The target was an SDR family NAD(P)-dependent oxidoreductase from Bacillota.

Target sequence: MKNILITGAANGIGYYLARQLLSEGYNVTVLDLKTDNLSSLCEEYDSLFSLTCDVRDLKQMEICVSKSVKKYGSIDCAVHNA

Starting nanobody, numbered sequentially along its chain: EVQLLESGGGLVQPGGSLRLSCAASGRTSSIDSVGWFRQAPGKGREFVATIKWRDGSTYYGDSVKGRFTISRDNSKNTAYLQMNSLRAEDTAVYYCAAMLVWSVNVGDPDVYDYWGQGTQVTVSS

Co-folded model of the target and the binder:
């Protein structure tokens, strides 16, 4: 199953993309500074993995990417929307 | 590295109370939140509760809401789980777990980066 990582997906266009990919059966990792509004979507889809991450912080990014890979395997597509 | 050490487990009668402690050591400044899971024999790990280190926000599993309270003492790098109105079904090994990067998926063991060795809680007459 493909693993899609999206930055800036807690709202706006990124949120729509994440929801669409989840509905198509992808595993989706969302990175955003604020992820509280993703709680409902996380309840709806077991395949959504949300992480509160400052993408400007390389150390946080490395941790988040590592967690996504550990959970879903290598990242097949990364969408930088932030 | 972060090390987590649980304490406070033991034998208690139904309806009784018990308080678990989880002392964190090592690179504790990296911890975003600390939580508790439990595992009964032959079952998977079940989410119990999580607390965010910075703002104290709490999250509970449905089976423990209203009976268990998670709390934190910032000065001691310690999380506590106050367990009241205990039932036989609460019998399990209780594990402390730490999350380095916040996730709203609090019930998913995969979001937790460090785990303690566990402490046994037995509810029996």
């Amino acid at each position: 199953m493909k693993n899609i990582l999206i930055t800036g997906a807690a709202n706006g266009i990124g949120y729509y993309l994440a929801r669409q990919l989840l509905s198509e059966g992808y595993n989706v990792t969302v990175l955003d500074l604020k992820t509280d509004n993703l709680s409902s979507l996380c309840e709806e889809y077991d395949s959504l993995f949300s992480l509160t991450c400052d993408v400007r912080d390389l150390k946080q990014m490395e941790i988040c990417v590592s967690k996504s890979v550990k959970k879903y395997g290598s990242i097949d597509c990364a969408v930088h929307n932030a | 590295e972060v090390q987590l050490l649980e304490s406070g487990g033991g034998l208690v009668q139904p309806g009784g109370s018990l308080r678990l402690s989880c002392a964190a050591s090592g690179r504790t400044s990296s911890i975003d939140s600390v939580g508790w899971f439990r595992q009964a024999p032959g079952k998977g790990r079940e989410f119990v509760a999580t607390i965010k280190w910075r703002d104290g926000s709490t999250y509970y599993g449905d089976s423990v809401k209203g009976r268990f309270t998670i709390s934190r003492d910032n000065s001691k790098n310690t999380a506590y789980l106050q367990m009241n109105s205990l039932r036989a079904e609460d019998t399990a090994v209780y594990y402390c777990a730490a999350m380095l990067v916040w996730s709203v998926n609090v019930g998913d063991p995969d979001v937790y980066d460090y785990w303690g060795q566990g402490t046994q809680v037995t509810v029996s007459s």

All structures and binding outcomes here were predicted in silico by modelling the interface, and none was measured.

Round 1 made V104D+D113S in the binder's CDR3 loop, and predicted affinity decreased. Val104 had rested against the target's Cys42, and Asp113 had formed a salt bridge with the target's Lys67. The variant could not be placed reliably, so a charge at a nonpolar contact and the loss of an ion pair were only possible causes. The starting design remained the parent, the best design so far.

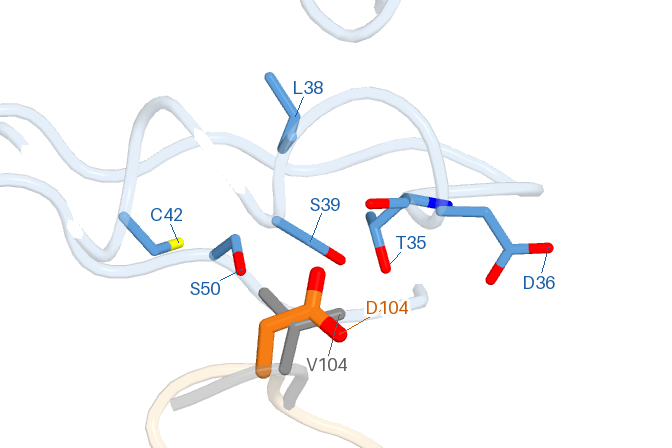
V104D near target Ser39 and Cys42, with the old side chain gray, the new one orange and target residues blue. Only one of the repeated predictions is pictured each time, with dashes for its possible hydrogen bonds; the text counts only contacts that most of the models share.

In round 2, D108P+V111A was predicted to improve binding. Pro108 gave up the salt bridge to target Lys71, while Ala111 lost valine's contact with target Phe49 but kept its backbone hydrogen bond to Lys67. Elsewhere, binder Val104 and Asp113 settled against target Ser39 and Lys67, respectively, and binder Asn105 lost hydrogen bonds to Leu48 and Ser50. These trades did not clearly explain the gain. The variant became the parent.

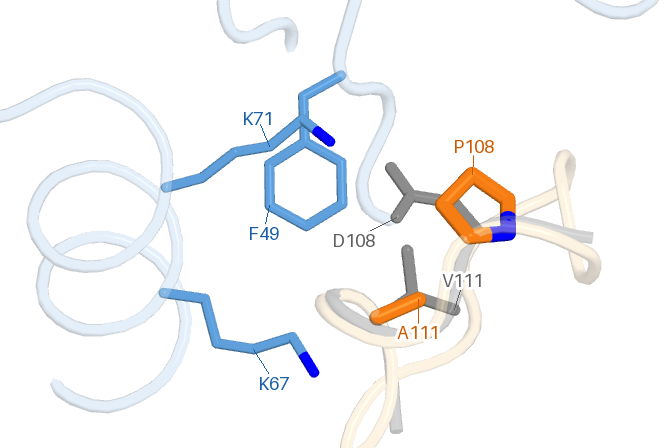
D108P+V111A beside target Phe49, Lys67 and Lys71.

Round 3 tried M99Q+A111Y, and predicted binding was weaker. Met99 had only grazed target Lys67, to which the backbone of Ala111 was bonded. Tyrosine may have been too bulky at 111, but there was no dependable structure to check. Both mutations were dropped.

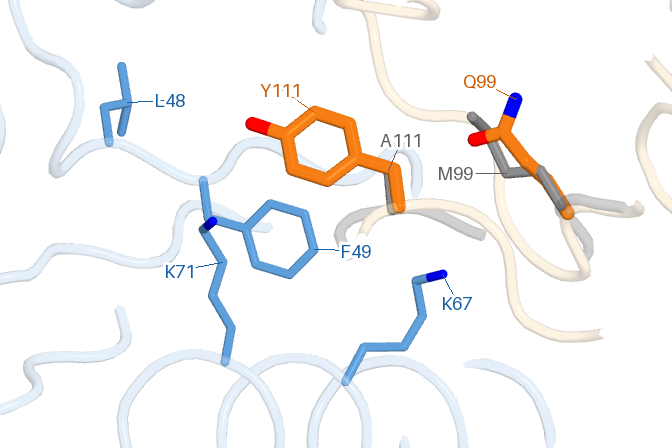
M99Q+A111Y with target Phe49, Lys67 and Lys71.

With S103T+V104L+Y112D+D113Q in round 4, predicted affinity decreased sharply. In the parent, Ser103 had hydrogen-bonded to the backbone of target Ser50, Val104 had touched Ser39, and Asp113 had paired with Lys67, while Tyr112 had no lasting contact. Neutralizing 113 was one plausible cost, though the variant's placement was uncertain and no mutation could be singled out. The parent stood.

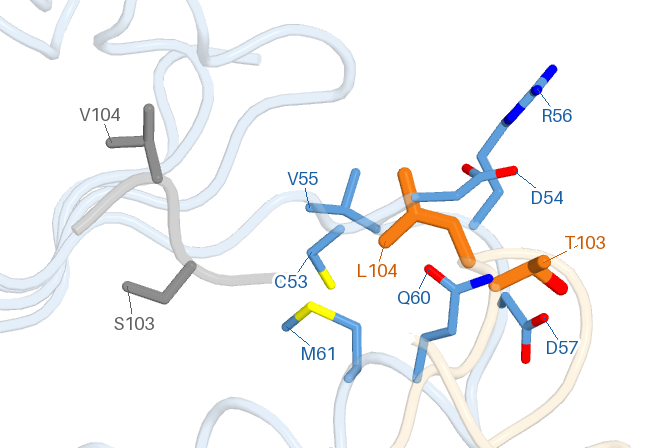
S103T+V104L, overlaid on the parent's pose, with target Cys53, Asp54 and Gln60.

Round 5 introduced V104Q+P109T+D110Y, and predicted affinity increased greatly. Where valine had touched only target Ser39, Gln104 also reached Thr35, hydrogen-bonded to Asp36 and bonded through its backbone to Ser50. A longer, neutral polar side chain seemed to suit this polar patch. Tyr110 exchanged aspartate's salt bridge with target Lys71 for a hydrogen bond and lay against both Lys71 and Phe49, as an aromatic ring bearing a hydroxyl can. Thr109, like the proline before it, made no stable contact.

Nearby, binder Asn105 regained its bond to the target's Leu48 backbone and met Phe49, and binder Val101 shifted from Leu51 to Lys67. The mutations shared the credit, and all three passed into the new parent.

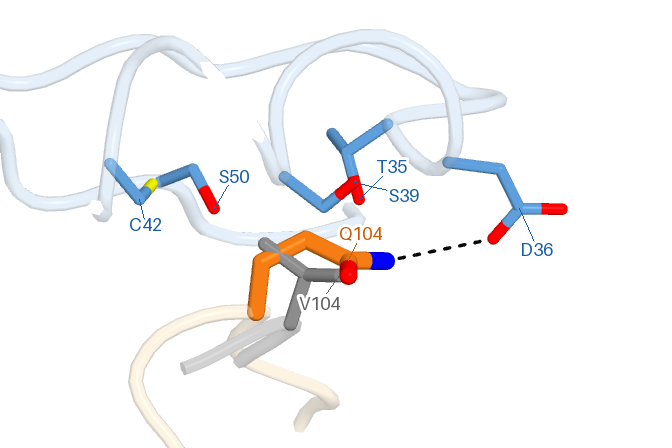
V104Q among target Thr35, Asp36, Ser39 and Ser50.

In round 6, P108E+Y110D+A111V was predicted to be strongly deleterious. Glu108 and Asp110 both formed salt bridges with target Lys71, and Val111 touched Phe49. However, the tyrosine's contacts were gone, binder Leu100 left target Ile63, and binder Val101 and Asp113 no longer pressed against Lys67. Exposed ion pairs often contribute little because water competes for them, and here they apparently could not repay the lost packing. The variant was discarded.

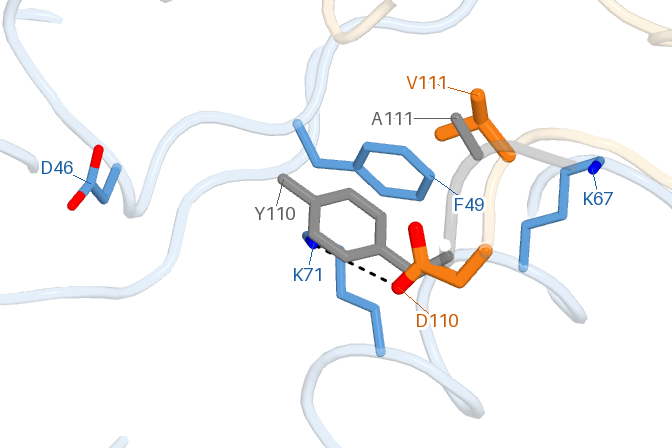
Y110D+A111V near target Phe49, Lys67 and Lys71.

Round 7 tested Q104F+N105Q+Y110E, and predicted binding was greatly reduced. Phe104 spread over target Thr35, Leu38, Ser39, Cys42 and Ser50 but lacked glutamine's hydrogen bonds. Gln105 preserved the bonds to the target backbone, while Glu110 lay along Lys70 and Lys71 without a salt bridge. Touching more residues did not ensure a better prediction, perhaps because the Asp36 bond or the tyrosine ring mattered more. The parent was kept.

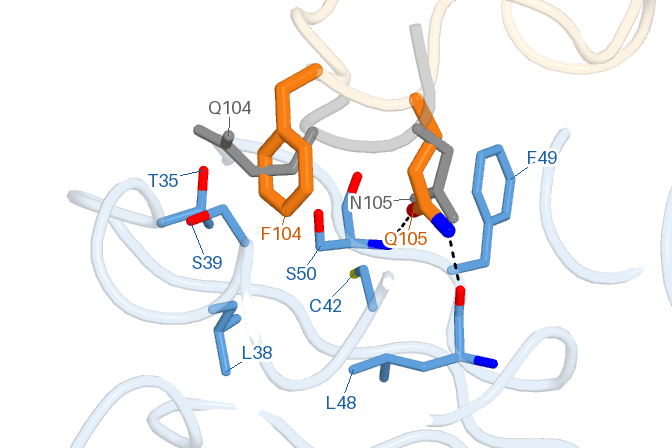
Q104F+N105Q with target Thr35, Ser39, Cys42 and Phe49.

V101Y+Y110H+A111D+D113L, in round 8, was predicted to impair binding severely and was not retained. Val101 had nestled against Ile63, Cys64 and Lys67 on a target helix, where tyrosine may not have fitted. The mutations also removed the Tyr110 ring and the charge that paired with target Lys67. With no trustworthy pose, these explanations remained inferences.

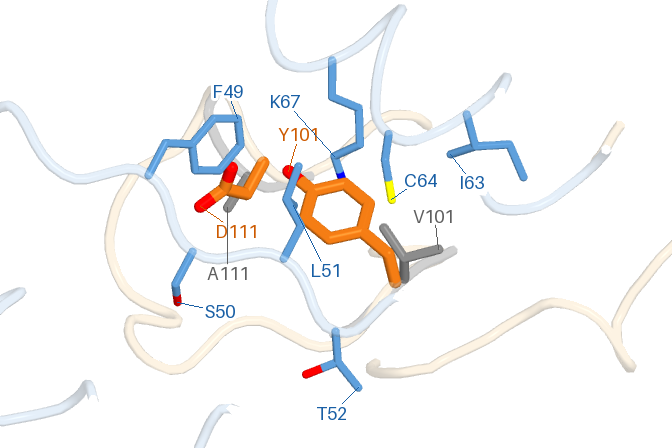
V101Y+A111D, superimposed on the parent's pose, with target Phe49, Ile63, Cys64 and Lys67.

Round 9 made N105H+Y110Q, and predicted binding was much weaker. Both original residues had touched target Phe49, with Asn105 also bonding to the Leu48 and Ser50 backbone and Tyr110 to Lys71. Disturbing both may have loosened the hold around Phe49, although the new contacts could not be established. The parent stayed.

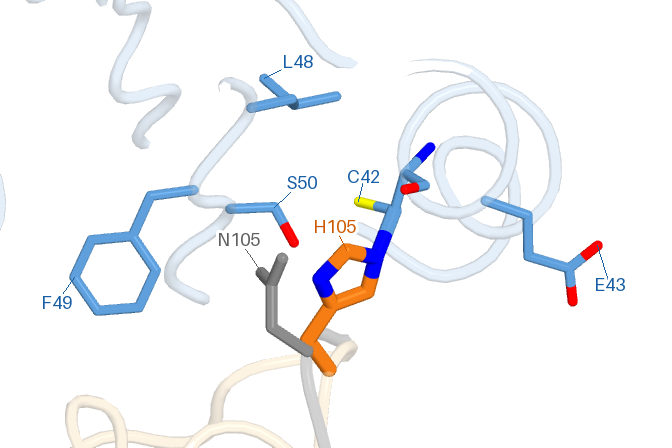
N105H beside target Leu48, Phe49 and Ser50.

In round 10, L100G+Y110H brought a large decrease in predicted affinity. Glycine removed the side chain that had covered target Ile63 and probably made the loop more flexible, while histidine offered Phe49 and Lys71 a smaller, more polar ring. No reliable complex emerged to distinguish these effects, and neither mutation was kept.

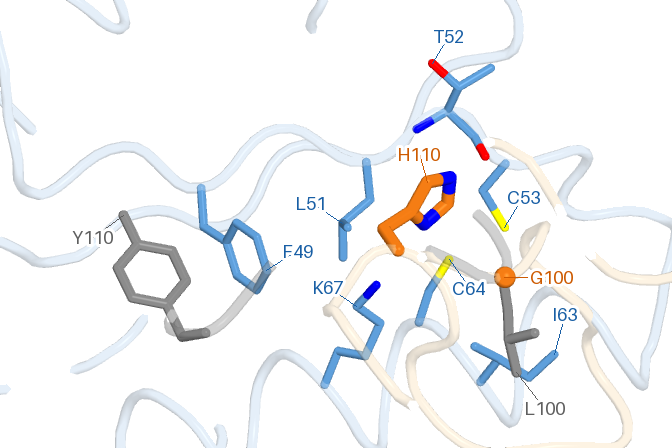
L100G+Y110H, laid over the parent's pose, with target Phe49, Ile63 and Lys67.

Round 11 tried S103V+D113E, which was predicted to be highly deleterious. Val103 touched target Phe49, Leu51 and Lys67 but had no hydroxyl for the Ser50 backbone. Its neighbour Trp102 lost both its main-chain hydrogen bond and its packing with target Thr52, and Gln104 left Thr35. Glu113 kept the Lys67 salt bridge and reached Ile63. The loop seemed to have slipped along the target strand, though either mutation could have contributed. Both were dropped.

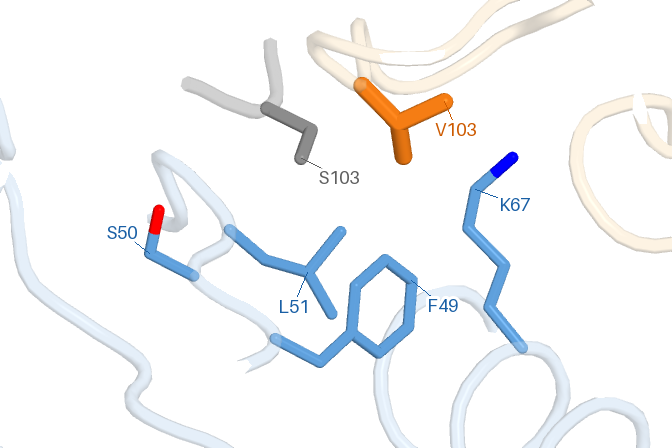
S103V with target Phe49, Ser50, Leu51 and Lys67.

After Q104P+Y110L in round 12, predicted binding was far weaker, and the parent was unchanged. Proline has neither a backbone NH nor a side chain able to bond to target Asp36 as Gln104 had. Leucine likewise could not reproduce tyrosine's hydrogen bond to target Lys71. This was chemical reasoning only, since the binding mode was unresolved.

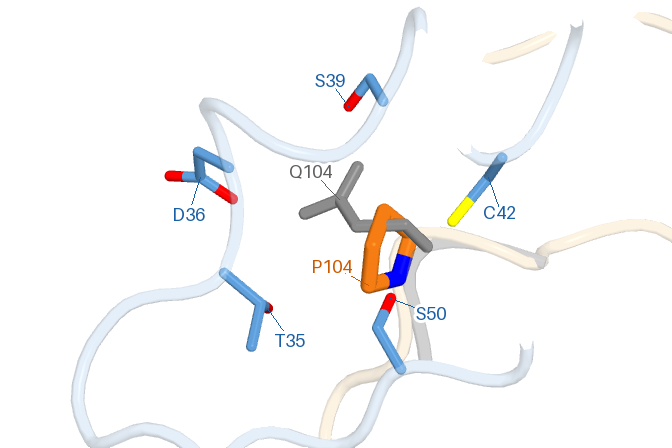
Q104P near target Thr35, Asp36, Ser39 and Ser50.

Round 13 introduced W102H+N105E, and predicted affinity decreased steeply. Trp102 had lain against target Thr52 and paired with its backbone. Asn105 had bonded to the backbone of Leu48 and Ser50, and a charged glutamate cannot donate hydrogen bonds as an amide does. Attachment to the strand may therefore have suffered, but the variant had no convincing pose. It was set aside.

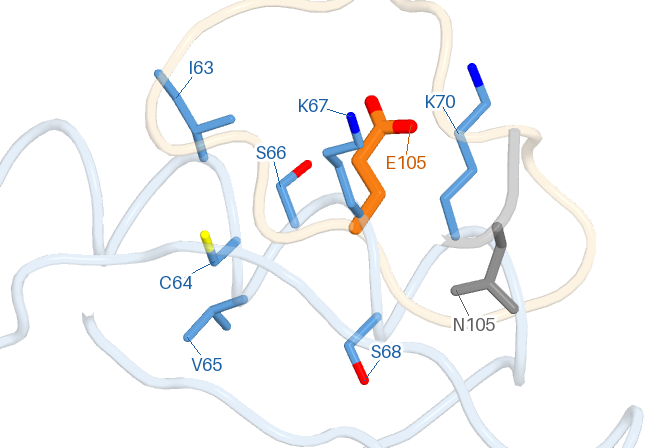
N105E, overlaid on the parent's pose, with target Ile63, Cys64, Lys67 and Lys70.

In round 14, A111V+D113E was predicted to impair binding greatly. Locally, little looked amiss: Val111 added contacts with target Phe49 and Lys67, and Glu113 held the salt bridge while touching Ile63. Further along, however, binder Val101 rearranged, Ser103 lost its bond to the target's Ser50 backbone, and Gln104 lost Thr35. The larger side chains may have nudged the loop out of position despite their conservative chemistry. Neither was carried forward.

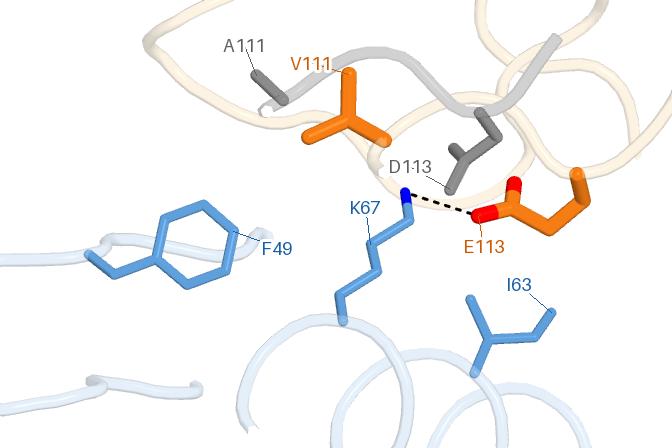
A111V+D113E beside target Phe49, Ile63 and Lys67.

Round 15 tested L100M+S103A+Y110I, and predicted binding was sharply reduced. Alanine removed the hydroxyl that had bonded to target Ser50, isoleucine replaced the ring against Phe49 and Lys71, and methionine altered the residue facing Ile63. The modelled complex was too uncertain to apportion the loss, and the parent remained.

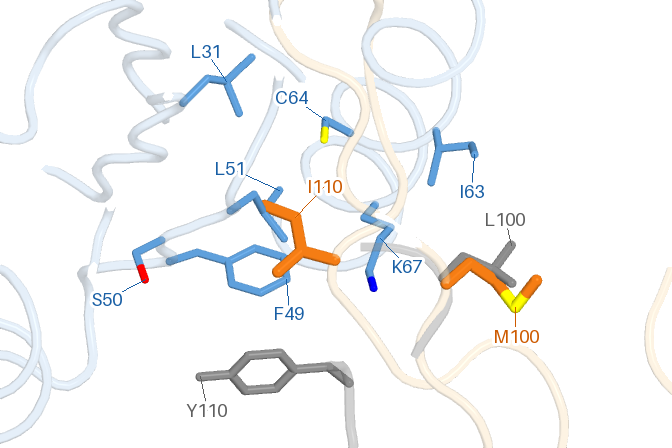
L100M+Y110I, superimposed on the parent's pose, with target Phe49, Ile63 and Lys67.

L100W+V101A+D113E followed in round 16, with much weaker predicted binding. All three original residues had faced the target helix bearing Ile63, Cys64 and Lys67. Enlarging one hydrophobic residue, shrinking the next and lengthening the acid may have spoiled that fit, though no firm pose showed it. The variant was dropped.

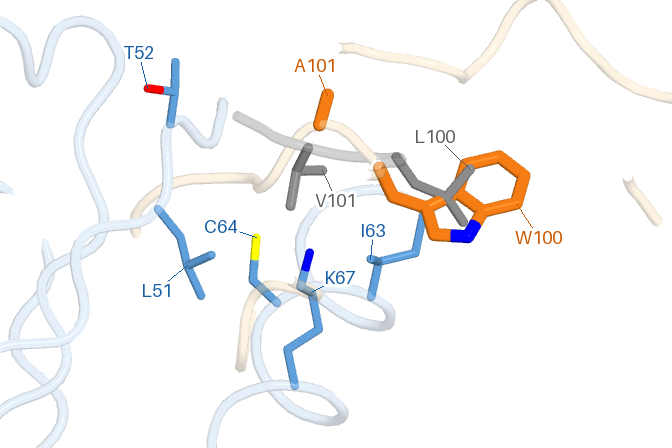
L100W+V101A, laid over the parent's pose, with target Ile63, Cys64 and Lys67.

Round 17 made L100F+S103G, which was predicted to be very deleterious and was not kept. Phenylalanine put a rigid ring where leucine had met target Ile63, and glycine removed the side chain bonded to the Ser50 backbone. Either could have mattered, and the new arrangement could not be determined.

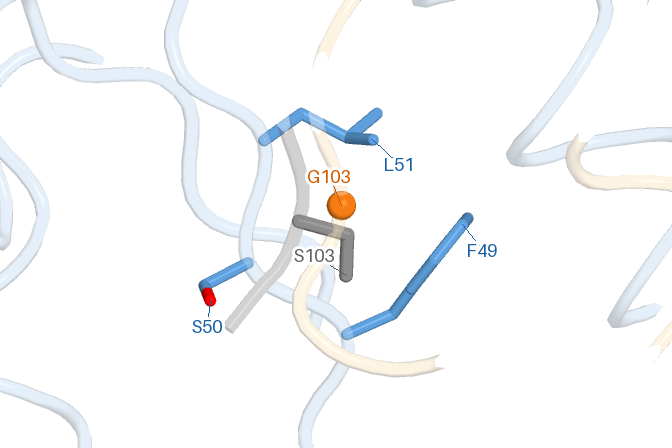
S103G with target Phe49, Ser50 and Leu51.

In round 18, W53L+R54S+T58A+P108D was predicted to be beneficial. The binder's CDR2 positions 53, 54 and 58 had no persistent target contact before or after. Asp108 restored the starting residue, lying against target Lys71 and forming a salt bridge that proline could not. Tyr110 stayed against Lys71 and gained Lys70, but lost its hydrogen bond and its Phe49 contact. An acid at 108 may have helped with the tyrosine still present, unlike in round 6, although indirect effects from CDR2 could not be excluded. All four mutations were kept.

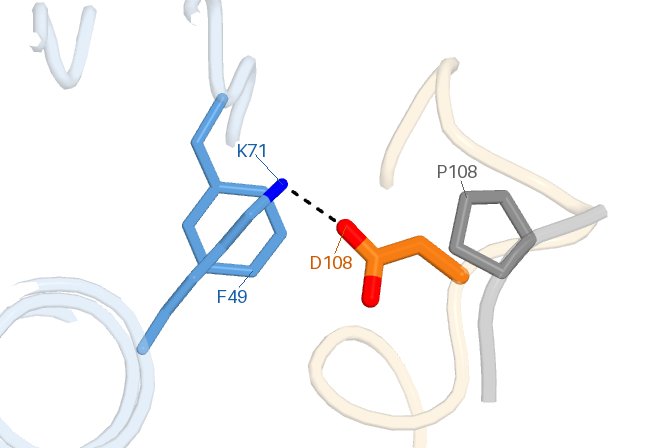
P108D beside target Phe49 and Lys71.

The round 18 design was the best overall, with a confidently modelled interface and far stronger predicted binding than the start. Its net mutations were W53L+R54S+T58A+V104Q+P109T+D110Y+V111A.

Final sequence: EVQLLESGGGLVQPGGSLRLSCAASGRTSSIDSVGWFRQAPGKGREFVATIKLSDGSAYYGDSVKGRFTISRDNSKNTAYLQMNSLRAEDTAVYYCAAMLVWSQNVGDTYAYDYWGQGTQVTVSS

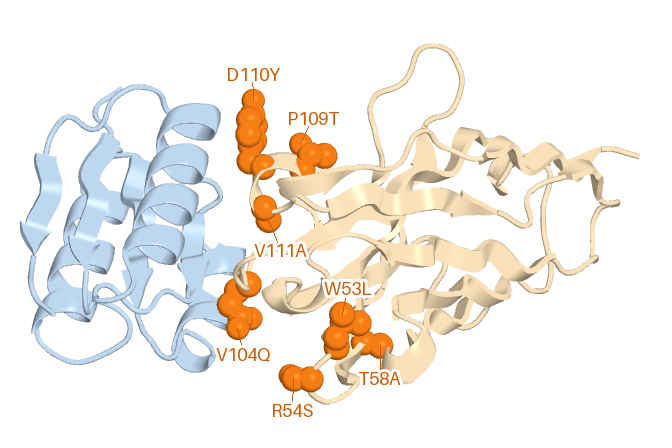
The whole final complex, with the target pale blue, the binder pale orange and side chains that differ from the start as orange spheres.

The predictions favored a binder whose CDR3 followed the target strand from Leu48 to Thr52 and reached the neighbouring helices. Along the strand, that meant main-chain pairing by Trp102, a small hydroxyl at Ser103 and an amide at Asn105, with the longer amide of Gln104 extending to target Thr35, Asp36 and Ser39. Against the helix running through target Ile63 and Lys71, they favored medium-sized aliphatic residues at Leu100 and Val101, an aromatic Tyr110 and a small Ala111, with Asp108 and Asp113 pairing with target Lys71 and Lys67, respectively.

The predictions disfavored variants that replaced Ser103 or Tyr110, resized Leu100 or Val101, enlarged Ala111, or lengthened or neutralized Asp113. Because mutations always came in groups, each of these preferences remained an inference. Added nonpolar contact generally fared poorly when it came with the loss of the Ser103 or Gln104 hydrogen bonds.